Our starting design is a helical minibinder of 78 residues, set against a bacterial phosphoribosylglycinamide formyltransferase, an enzyme of purine biosynthesis.

The target: MKGHSTPTARIAVLISGFGSNLQAIIDACDAGQLPARVVVVISNRKDAYGLVRAERAGIPAVYFPLKPYLQDGRGRRQYDADLAELVAGYSPDWIALAGWMHVLSNAFLQRFPGRVINLHPALPGQFPGTDAITRAYQAFREGRITHTGVMIHFVPDEGVDCGPVIVSEEVPIYPEDTLEALEARVHAVEHRLYVEALRRLIAGEVPPPK

The starting binder: QEEDAEEFFEEMFNEIKEGAKKYEDDEEVGEILKHMEKQAKSEIEEIEEGGTFTEEDMRNIKEFRREVRIFVREAQEQ

Folding the sequences together gives this model.
Amino acid sequence: MKGHSTPTARIAVLISGFGSNLQAIIDACDAGQLPARVVVVISNRKDAYGLVRAERAGIPAVYFPLKPYLQDGRGRRQYDADLAELVAGYSPDWIALAGWMHVLSNAFLQRFPGRVINLHPALPGQFPGTDAITRAYQAFREGRITHTGVMIHFVPDEGVDCGPVIVSEEVPIYPEDTLEALEARVHAVEHRLYVEALRRLIAGEVPPPK
Amino acid sequence: QEEDAEEFFEEMFNEIKEGAKKYEDDEEVGEILKHMEKQAKSEIEEIEEGGTFTEEDMRNIKEFRREVRIFVREAQEQ
Repeated sequence: MKGHSTPTARIAVLISGFGSNLQAIIDACDAGQLPARVVVVISNRKDAYGLVRAERAGIPAVYFPLKPYLQDGRGRRQYDADLAELVAGYSPDWIALAGWMHVLSNAFLQRFPGRVINLHPALPGQFPGTDAITRAYQAFREGRITHTGVMIHFVPDEGVDCGPVIVSEEVPIYPEDTLEALEARVHAVEHRLYVEALRRLIAGEVPPPK
Repeated sequence: QEEDAEEFFEEMFNEIKEGAKKYEDDEEVGEILKHMEKQAKSEIEEIEEGGTFTEEDMRNIKEFRREVRIFVREAQEQ
């Protein structure tokens, strides 16, 4: 009897778009690199390709739109509460935000203390919010930095891109880089680093956030 | 503004259409670009119908455009 010393971890993945980080996670699970499986993929955006990736992998793919909640006055906090109930129905150990463009409130986050993680394509404390790679590129062109990075971090509360860091990696910027070259280099690090972060979490190598 | 968001999506839509045409002989790359085109159309339609422009809409527009550019670059480089 093999492979039963550590239970298979259950991962819920939230996406809004292409889902390249989702695919890296799926591939790592299939390859046995992660003792885990993706149990649901949820998108807040219609026709996000990440849902196609889930369907091809035999994973439940759920479209859960925000706009009806805004239009009928239930609001963002009720959306988050209902999303939490939906996700809880799949009994995940970890919730991975992988290109999820909706900022979650505590109505979601407090349902999963210590279990929500996110990727930000910058080093800790740098370039919070949108366009982090573009802003890093401009800072480099202005002589303010020489490198950027990628971090995977916990999301314990409503703070944007500022939770406890699980793992980070520097990404160099070169004078000859186009923005597109930098974006591609950062993306390659994203895929590898997300899988490594999950591996550490599942192996118990990361202390839980306070 | 809402009109600025629609302009960004229309530009992305055109970029995706050109990529899909360029890679039409690559069945896998072409299929993905056609699906990206479908998502871009859905986003434009929601903006035109719903009317409310939000910071979340702008974040999604920018990230989606970034995803398209990276995918096309990867297709060129194999």

All the structures and binding effects we discuss are computed, and none has been measured.

The binder presents its second and third helices to the target. Helix 2 runs past the target's Arg45, Asp47 and Tyr49. Helix 3 stretches from the target loop carrying Met101 and His102 to the target helix carrying Glu183 and His187. Both binder helices converge on the target's Phe18, which is met by Ile32, Met36, Glu67 and Phe71, and on its Arg45, which forms salt bridges with Glu43 and Asp57.

Each mutant is made from the best design so far, the current lead, and judged against it. Mutations always belong to the binder.

## Mutant 1: positions 42, 60 and 71

We begin with Ser42→Gln/Asn60→Ser/Phe71→Asp, and the modelled interface deteriorates sharply. The binder can no longer be placed reliably, so we have only the old contacts to reason from. These positions met the target's Asp47, Arg45 and Phe18, respectively. Putting a charge beside that phenyl ring may be costly, but we cannot single it out.

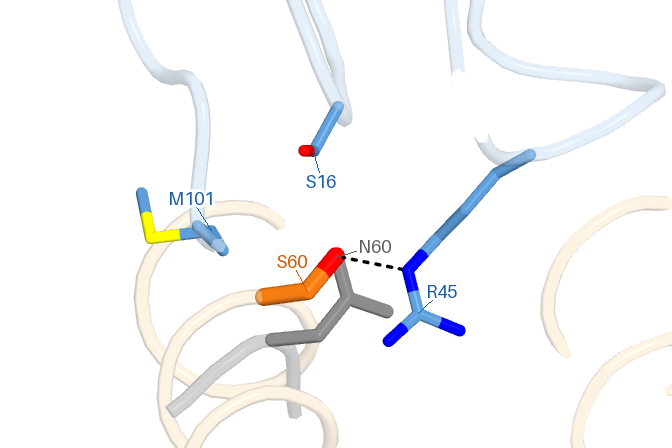
Asn60→Ser near the target's Ser16, Arg45 and Met101, with the old side chain gray, the new one orange and target residues blue. Dashes in these pictures mark polar contacts in a single prediction; the discussion ignores those that don't recur across predictions.

## Mutant 2: positions 43, 46 and 56

With Glu43→Gln/Glu46→Asp/Glu56→Asp, the modelled interface deteriorates. Gln43 still touches the target's Arg45 but cannot form a salt bridge. Asp56 keeps the link to the target's Arg76 while losing its His102. Asp46 gains salt bridges to the target's Arg45 and Lys67, apparently too little compensation.

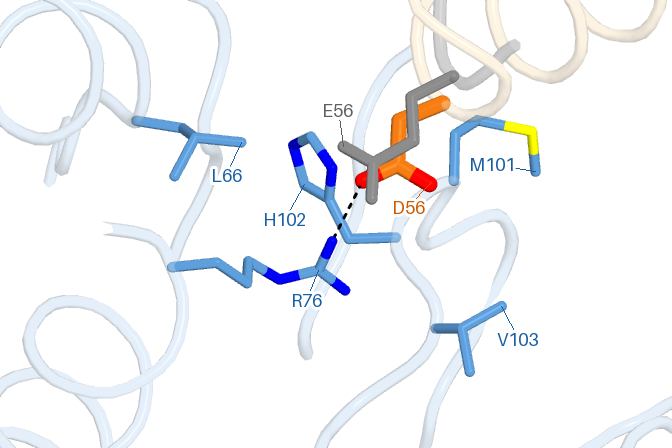
Glu56→Asp beside the target's Arg76, Met101 and His102.

## Mutant 3: positions 35, 69 and 73

His35→Trp/Arg69→Pro/Arg73→Phe makes the modelled interface deteriorate severely, leaving no dependable arrangement. In the lead, His35 hydrogen-bonds to the backbone of the target's Asp47, Arg69 pairs with its Glu183, and Arg73 lies against its Glu180 and Ala181. Proline within helix 3 is a natural suspect, since it lacks the backbone hydrogen that a helix needs.

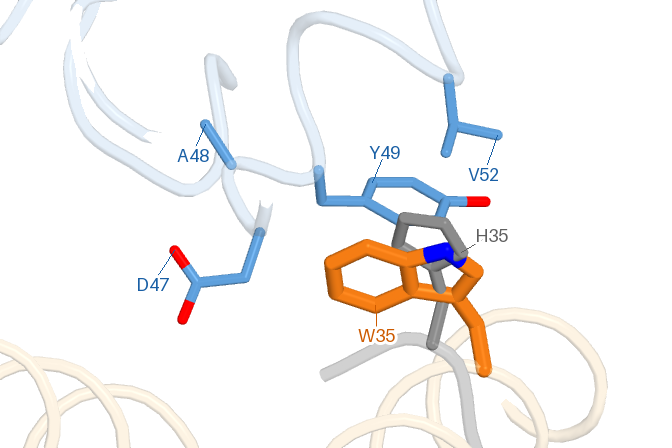
His35→Trp among the target's Asp47, Tyr49 and Val52.

## Mutant 4: positions 31, 62 and 67

Next is Glu31→Asp/Lys62→Leu/Glu67→Leu, where the modelled interface deteriorates greatly. Asp31 preserves the salt bridge to the target's Arg56. However, Leu62 gives up the one to the target's Asp131, and Leu67 rests against the target's Phe18 without the former hydrogen bond to its backbone. Those polar losses are the likelier cause.

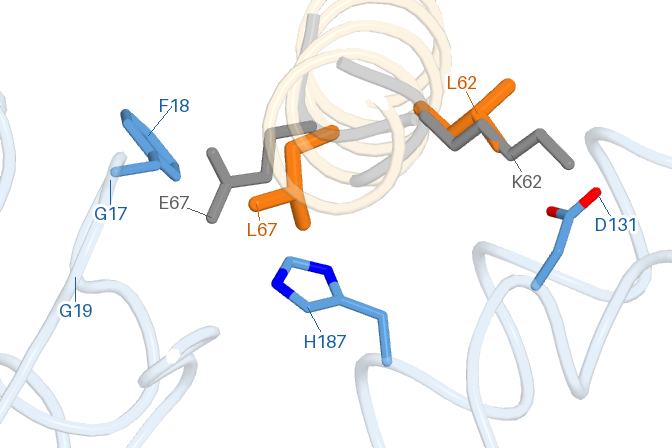
Glu67→Leu and Lys62→Leu with the target's Phe18, Asp131 and His187.

## Mutant 5: positions 43, 57 and 71

After Glu43→Arg/Asp57→Glu/Phe71→Tyr, the modelled interface deteriorates steeply, and the binder's placement becomes uncertain. Glu43 and Asp57 both paired with the target's Arg45, while Phe71 touched its Phe18. An arginine facing another arginine could turn attraction into repulsion, although the other mutations may contribute.

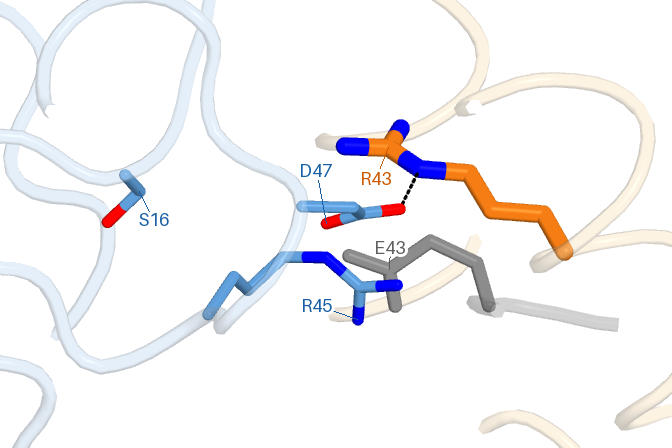
Glu43→Arg near the target's Ser16, Arg45 and Asp47.

## Mutant 6: positions 43, 67 and 69

Now take Glu43→Gln/Glu67→Lys/Arg69→Gln. The modelled interface deteriorates drastically, with no trustworthy geometry to inspect. The glutamines remove the charges that paired with the target's Arg45 and Glu183. Lysine, meanwhile, cannot accept a hydrogen bond from the backbone of the target's Phe18 as Glu67 did. Any of these could matter.

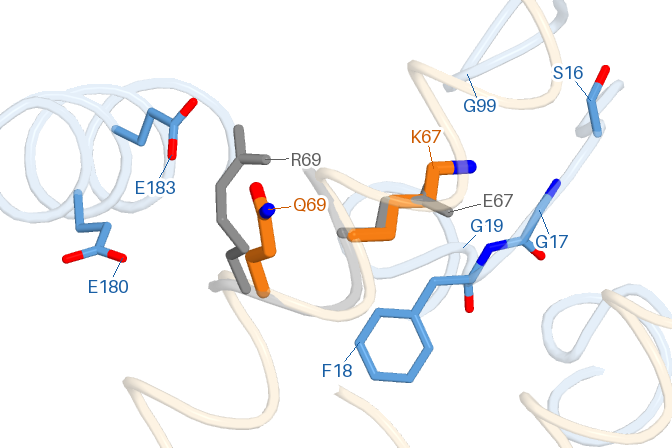
Glu67→Lys and Arg69→Gln, overlaid on the earlier design's pose, near the target's Phe18, Glu180 and Glu183.

## Mutant 7: position 56

Glu56→Met comes alone, and the modelled interface deteriorates. Glutamate formed a salt bridge with the target's Arg76 and a hydrogen bond with its His102. Methionine makes neither and only grazes the target's Met101, suggesting that this position benefits from a carboxylate.

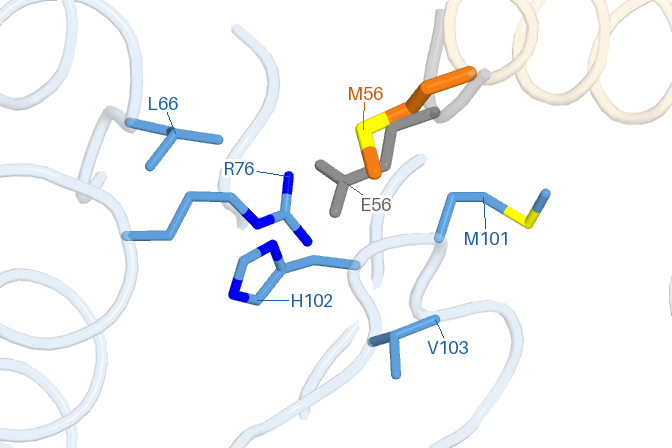
Glu56→Met with the target's Arg76, Met101 and His102.

## Mutant 8: positions 39, 42 and 46

For Gln39→Arg/Ser42→Gln/Glu46→Tyr, the modelled interface deteriorates heavily, and no convincing placement emerges. The original residues hydrogen-bonded to the target's Ser16, Asp47 and Lys67, respectively. Every replacement is larger, and Arg39 brings positive charge near the target's Arg45, so crowding and repulsion are both plausible.

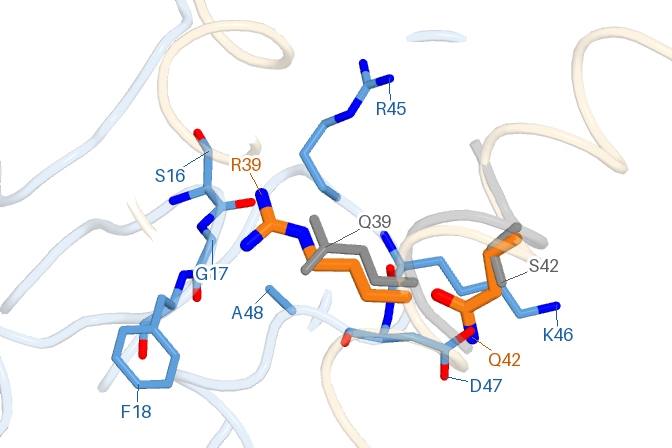
Gln39→Arg and Ser42→Gln, superimposed on the earlier design's pose, beside the target's Ser16, Arg45 and Asp47.

## Mutant 9: position 60

With Asn60→Leu, the modelled interface improves. Asparagine touched only the target's Arg45, whereas leucine also reaches its Ser16 and Met101. A hydrophobic side chain probably fills the space between the methionine and the arginine's carbon chain better. Nearby, the binder's Glu56 gains contact with the target's Met101 and Val103. This mutant becomes the current lead.

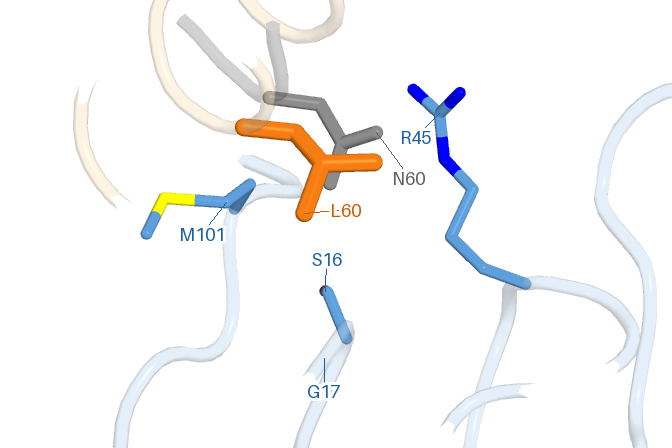
Asn60→Leu among the target's Ser16, Arg45 and Met101.

## Mutant 10: position 43

Adding Glu43→Phe makes the modelled interface deteriorate sharply. The ring lies against the target's Arg45, but the salt bridge is gone. Along the same binder helix, Lys38 loses the target's Asp47, and Gln39 loses its hydrogen bond to the target's Ser16. The charge pair may therefore help position this whole stretch.

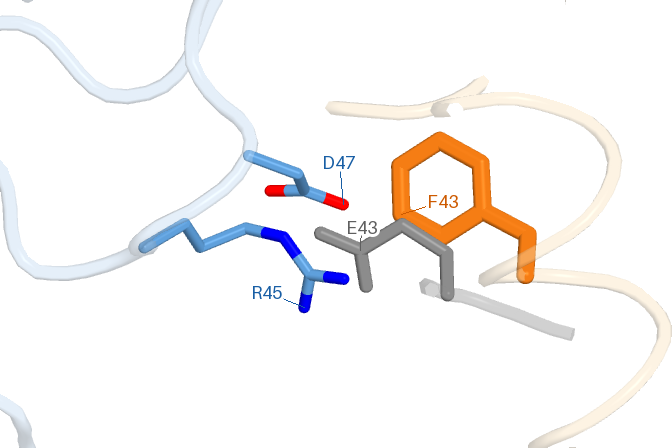
Glu43→Phe next to the target's Arg45 and Asp47.

## Mutant 11: position 56

Under Glu56→Phe, the modelled interface deteriorates. Phenylalanine keeps contact with the target's Met101 but forfeits the salt bridge to its Arg76 and the hydrogen bonds to its His102 and Val103. As with methionine, nonpolar bulk seems a poor exchange for the acid.

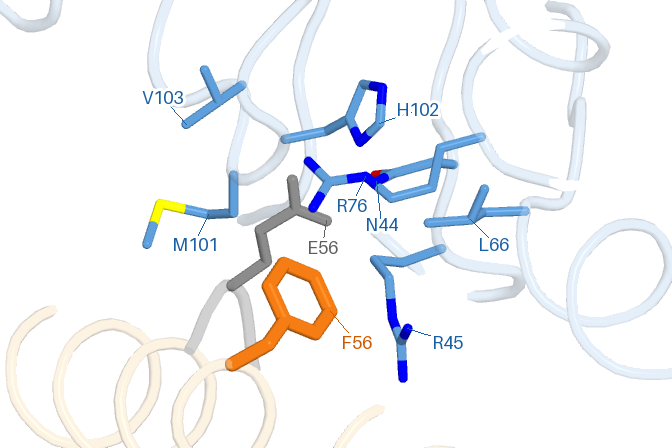
Glu56→Phe near the target's Arg76, Met101, His102 and Val103.

## Mutant 12: positions 39, 70 and 73

Here we have Gln39→Phe/Ile70→Val/Arg73→Tyr, and the modelled interface improves. Phe39 gives up a hydrogen bond to the target's Ser16 but adds its Arg45 to existing contacts with Asp47 and Ala48. Val70 and Tyr73 both reach the target's Ala184, and the tyrosine also covers its Glu180 and Ala181. The broad aromatic faces may help, though the mutations share the credit. All three pass into the current lead.

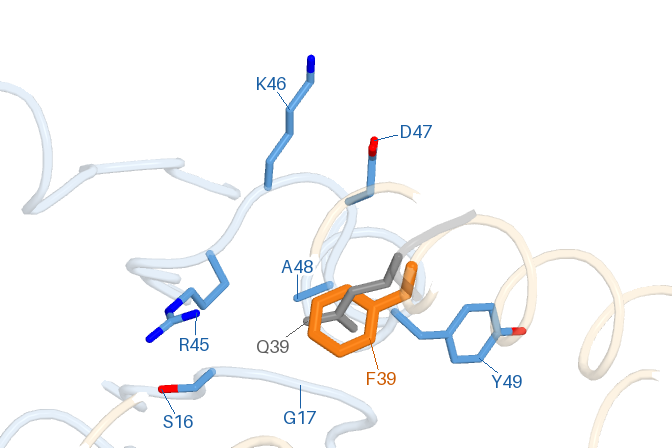
Gln39→Phe beside the target's Arg45, Asp47 and Ala48.

## Mutant 13: position 39

Phe39→Asn follows, and the modelled interface deteriorates greatly. The small amide retains the target's Asp47 but loses its Arg45 and Ala48, and neighbouring salt bridges rearrange. This isolates position 39 and suggests that the ring's coverage matters. Asparagine is shorter than the original glutamine, though, so the previous gain is still not apportioned.

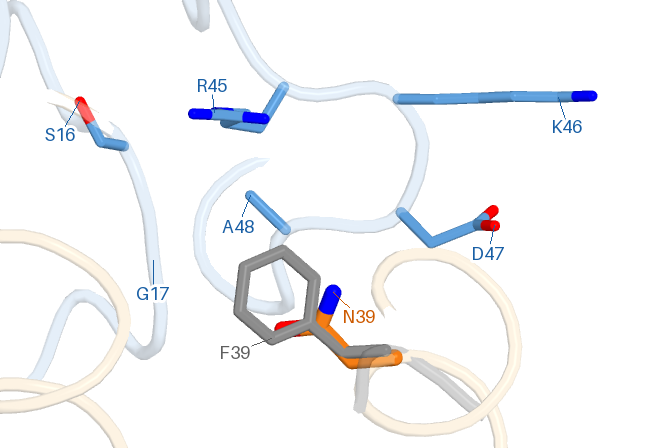
Phe39→Asn with the target's Arg45, Asp47 and Ala48.

## Mutant 14: positions 50, 64 and 67

After Gly50→Leu/Phe64→Ser/Glu67→Asp, the modelled interface improves. Glycine scarcely reached the target, while Leu50 settles against the target's Lys67 and Gln71, a plausible source of the gain. Asp67 stays against the target's Phe18 but lacks the lead's hydrogen bonds to target residues Ser20 and His187. Position 64 has no persistent contact before or after, so its role is unexplained. We carry all three forward.

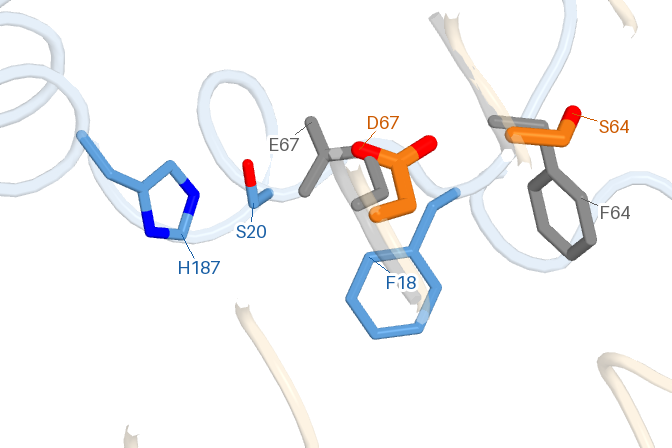
Glu67→Asp and Phe64→Ser with the target's Phe18, Ser20 and His187.

## Mutant 15: position 56

On its own, Glu56→Asp leaves the modelled interface essentially unchanged. The shorter acid loses the target's Asn44, Arg45 and His102, but keeps its Met101 and pairs with its Arg76. Given the methionine and phenylalanine results, negative charge seems more important here than the exact partner. The current lead keeps glutamate.

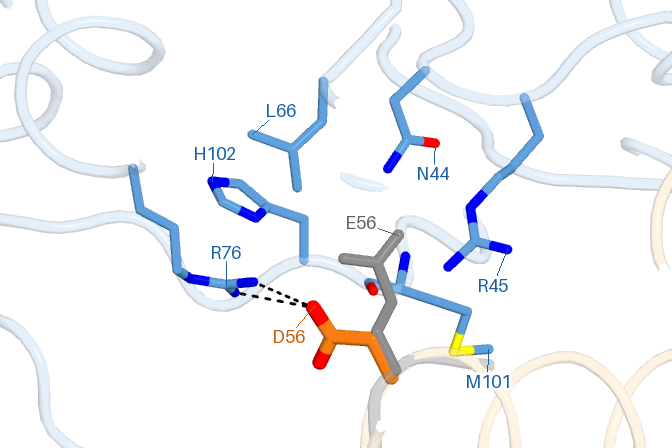
Glu56→Asp among the target's Asn44, Arg45, Arg76 and Met101.

## Mutant 16: position 63

With Glu63→Gln, the modelled interface holds about steady. Both side chains lean on the target's Met101, and the glutamate had no salt bridge to lose, so shape probably matters more than charge. The mutation is not retained.

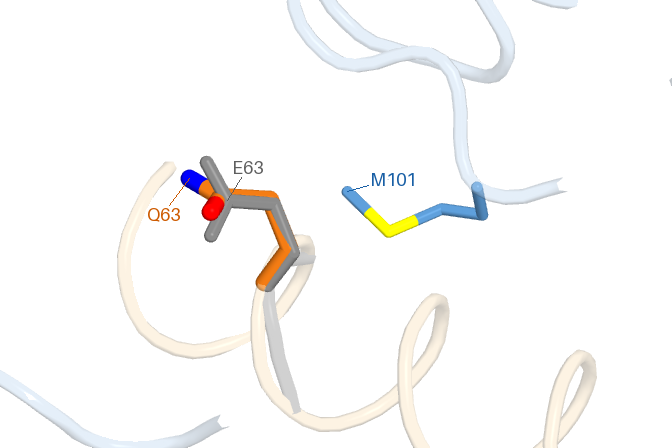
Glu63→Gln beside the target's Met101.

## Mutant 17: position 70

Val70→Gln makes little difference to the modelled interface. Glutamine preserves contact with the target's Glu183 and His187, and adds hydrogen bonds to Glu183 and to the target backbone at Glu180 and Ala184. Perhaps these only repay the cost of stripping water from the amide. The binder's Glu56 also loses its links to the target's Asn44 and Arg45. Valine stays.

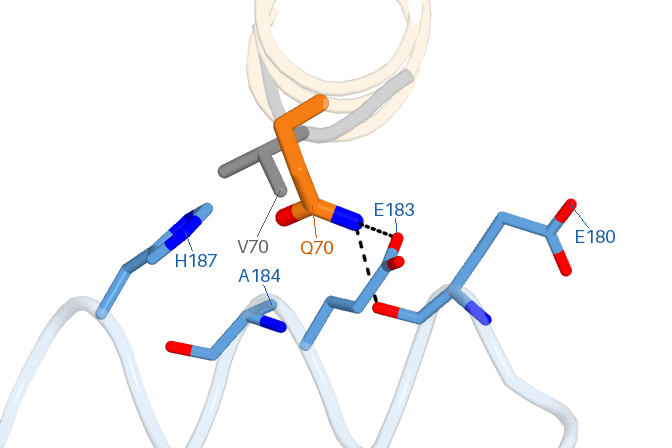
Val70→Gln near the target's Glu180, Glu183, Ala184 and His187.

## Mutant 18: positions 32, 36 and 59

Ile32→Tyr/Met36→Asp/Arg59→His causes the modelled interface to deteriorate severely. Tyr32 still meets the target's Phe18, but Asp36 falls away from it. His59 loses the hydrogen bond to the backbone of the target's Met101 and only brushes its Thr130. Losses on both binder helices probably contribute.

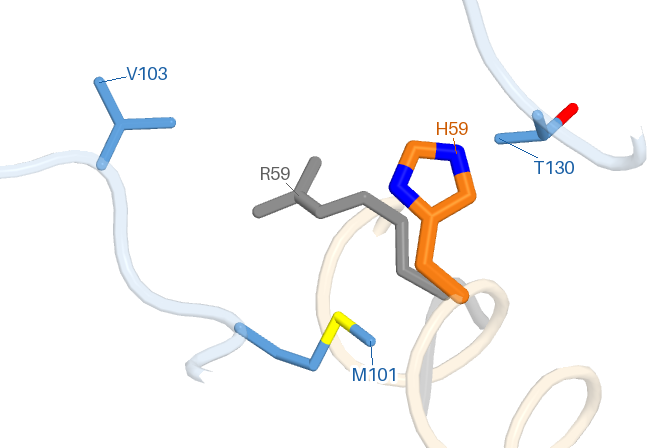
Arg59→His with the target's Met101, Val103 and Thr130.

## What the predictions favor

The best design overall is mutant 14, which carries Gln39→Phe/Gly50→Leu/Asn60→Leu/Phe64→Ser/Glu67→Asp/Ile70→Val/Arg73→Tyr. Its modelled interface is greatly improved over the start and is predicted with confidence.

Its sequence: QEEDAEEFFEEMFNEIKEGAKKYEDDEEVGEILKHMEKFAKSEIEEIEELGTFTEEDMRLIKESRRDVRVFVYEAQEQ

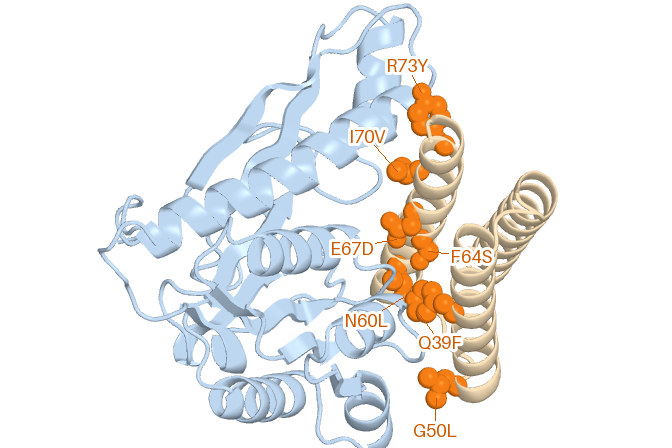
The final complex, with the target pale blue, the binder pale orange and side chains that differ from the start as orange spheres.

So what does this target want from a binder? The predictions favor nonpolar packing and negative charge together around the target's Arg45. The clearest evidence comes from single mutations, which support an aromatic ring at binder position 39, leucine at 60, glutamate at 43 and either acid at 56.

Leucine at binder position 50, against the target's Lys67 and Gln71, and tyrosine at 73, over its Ala181 and Ala184, also look useful, although each arrives with other mutations. Similarly indirect evidence favors hydrophobic binder residues at 36 and 71 and an acid at 67 around the target's Phe18, with arginine at 59 reaching the backbone of its Met101. Binder positions 63 and 70 are more forgiving, and each accepts glutamine.

The predictions argue against trading the binder's acids at 43 or 56 for hydrophobic groups, or shrinking its ring at 39 to a small amide. More tentatively, they discourage charge reversals at 43 and 67, acids in place of the hydrophobic residues at 36 and 71, and proline within helix 3.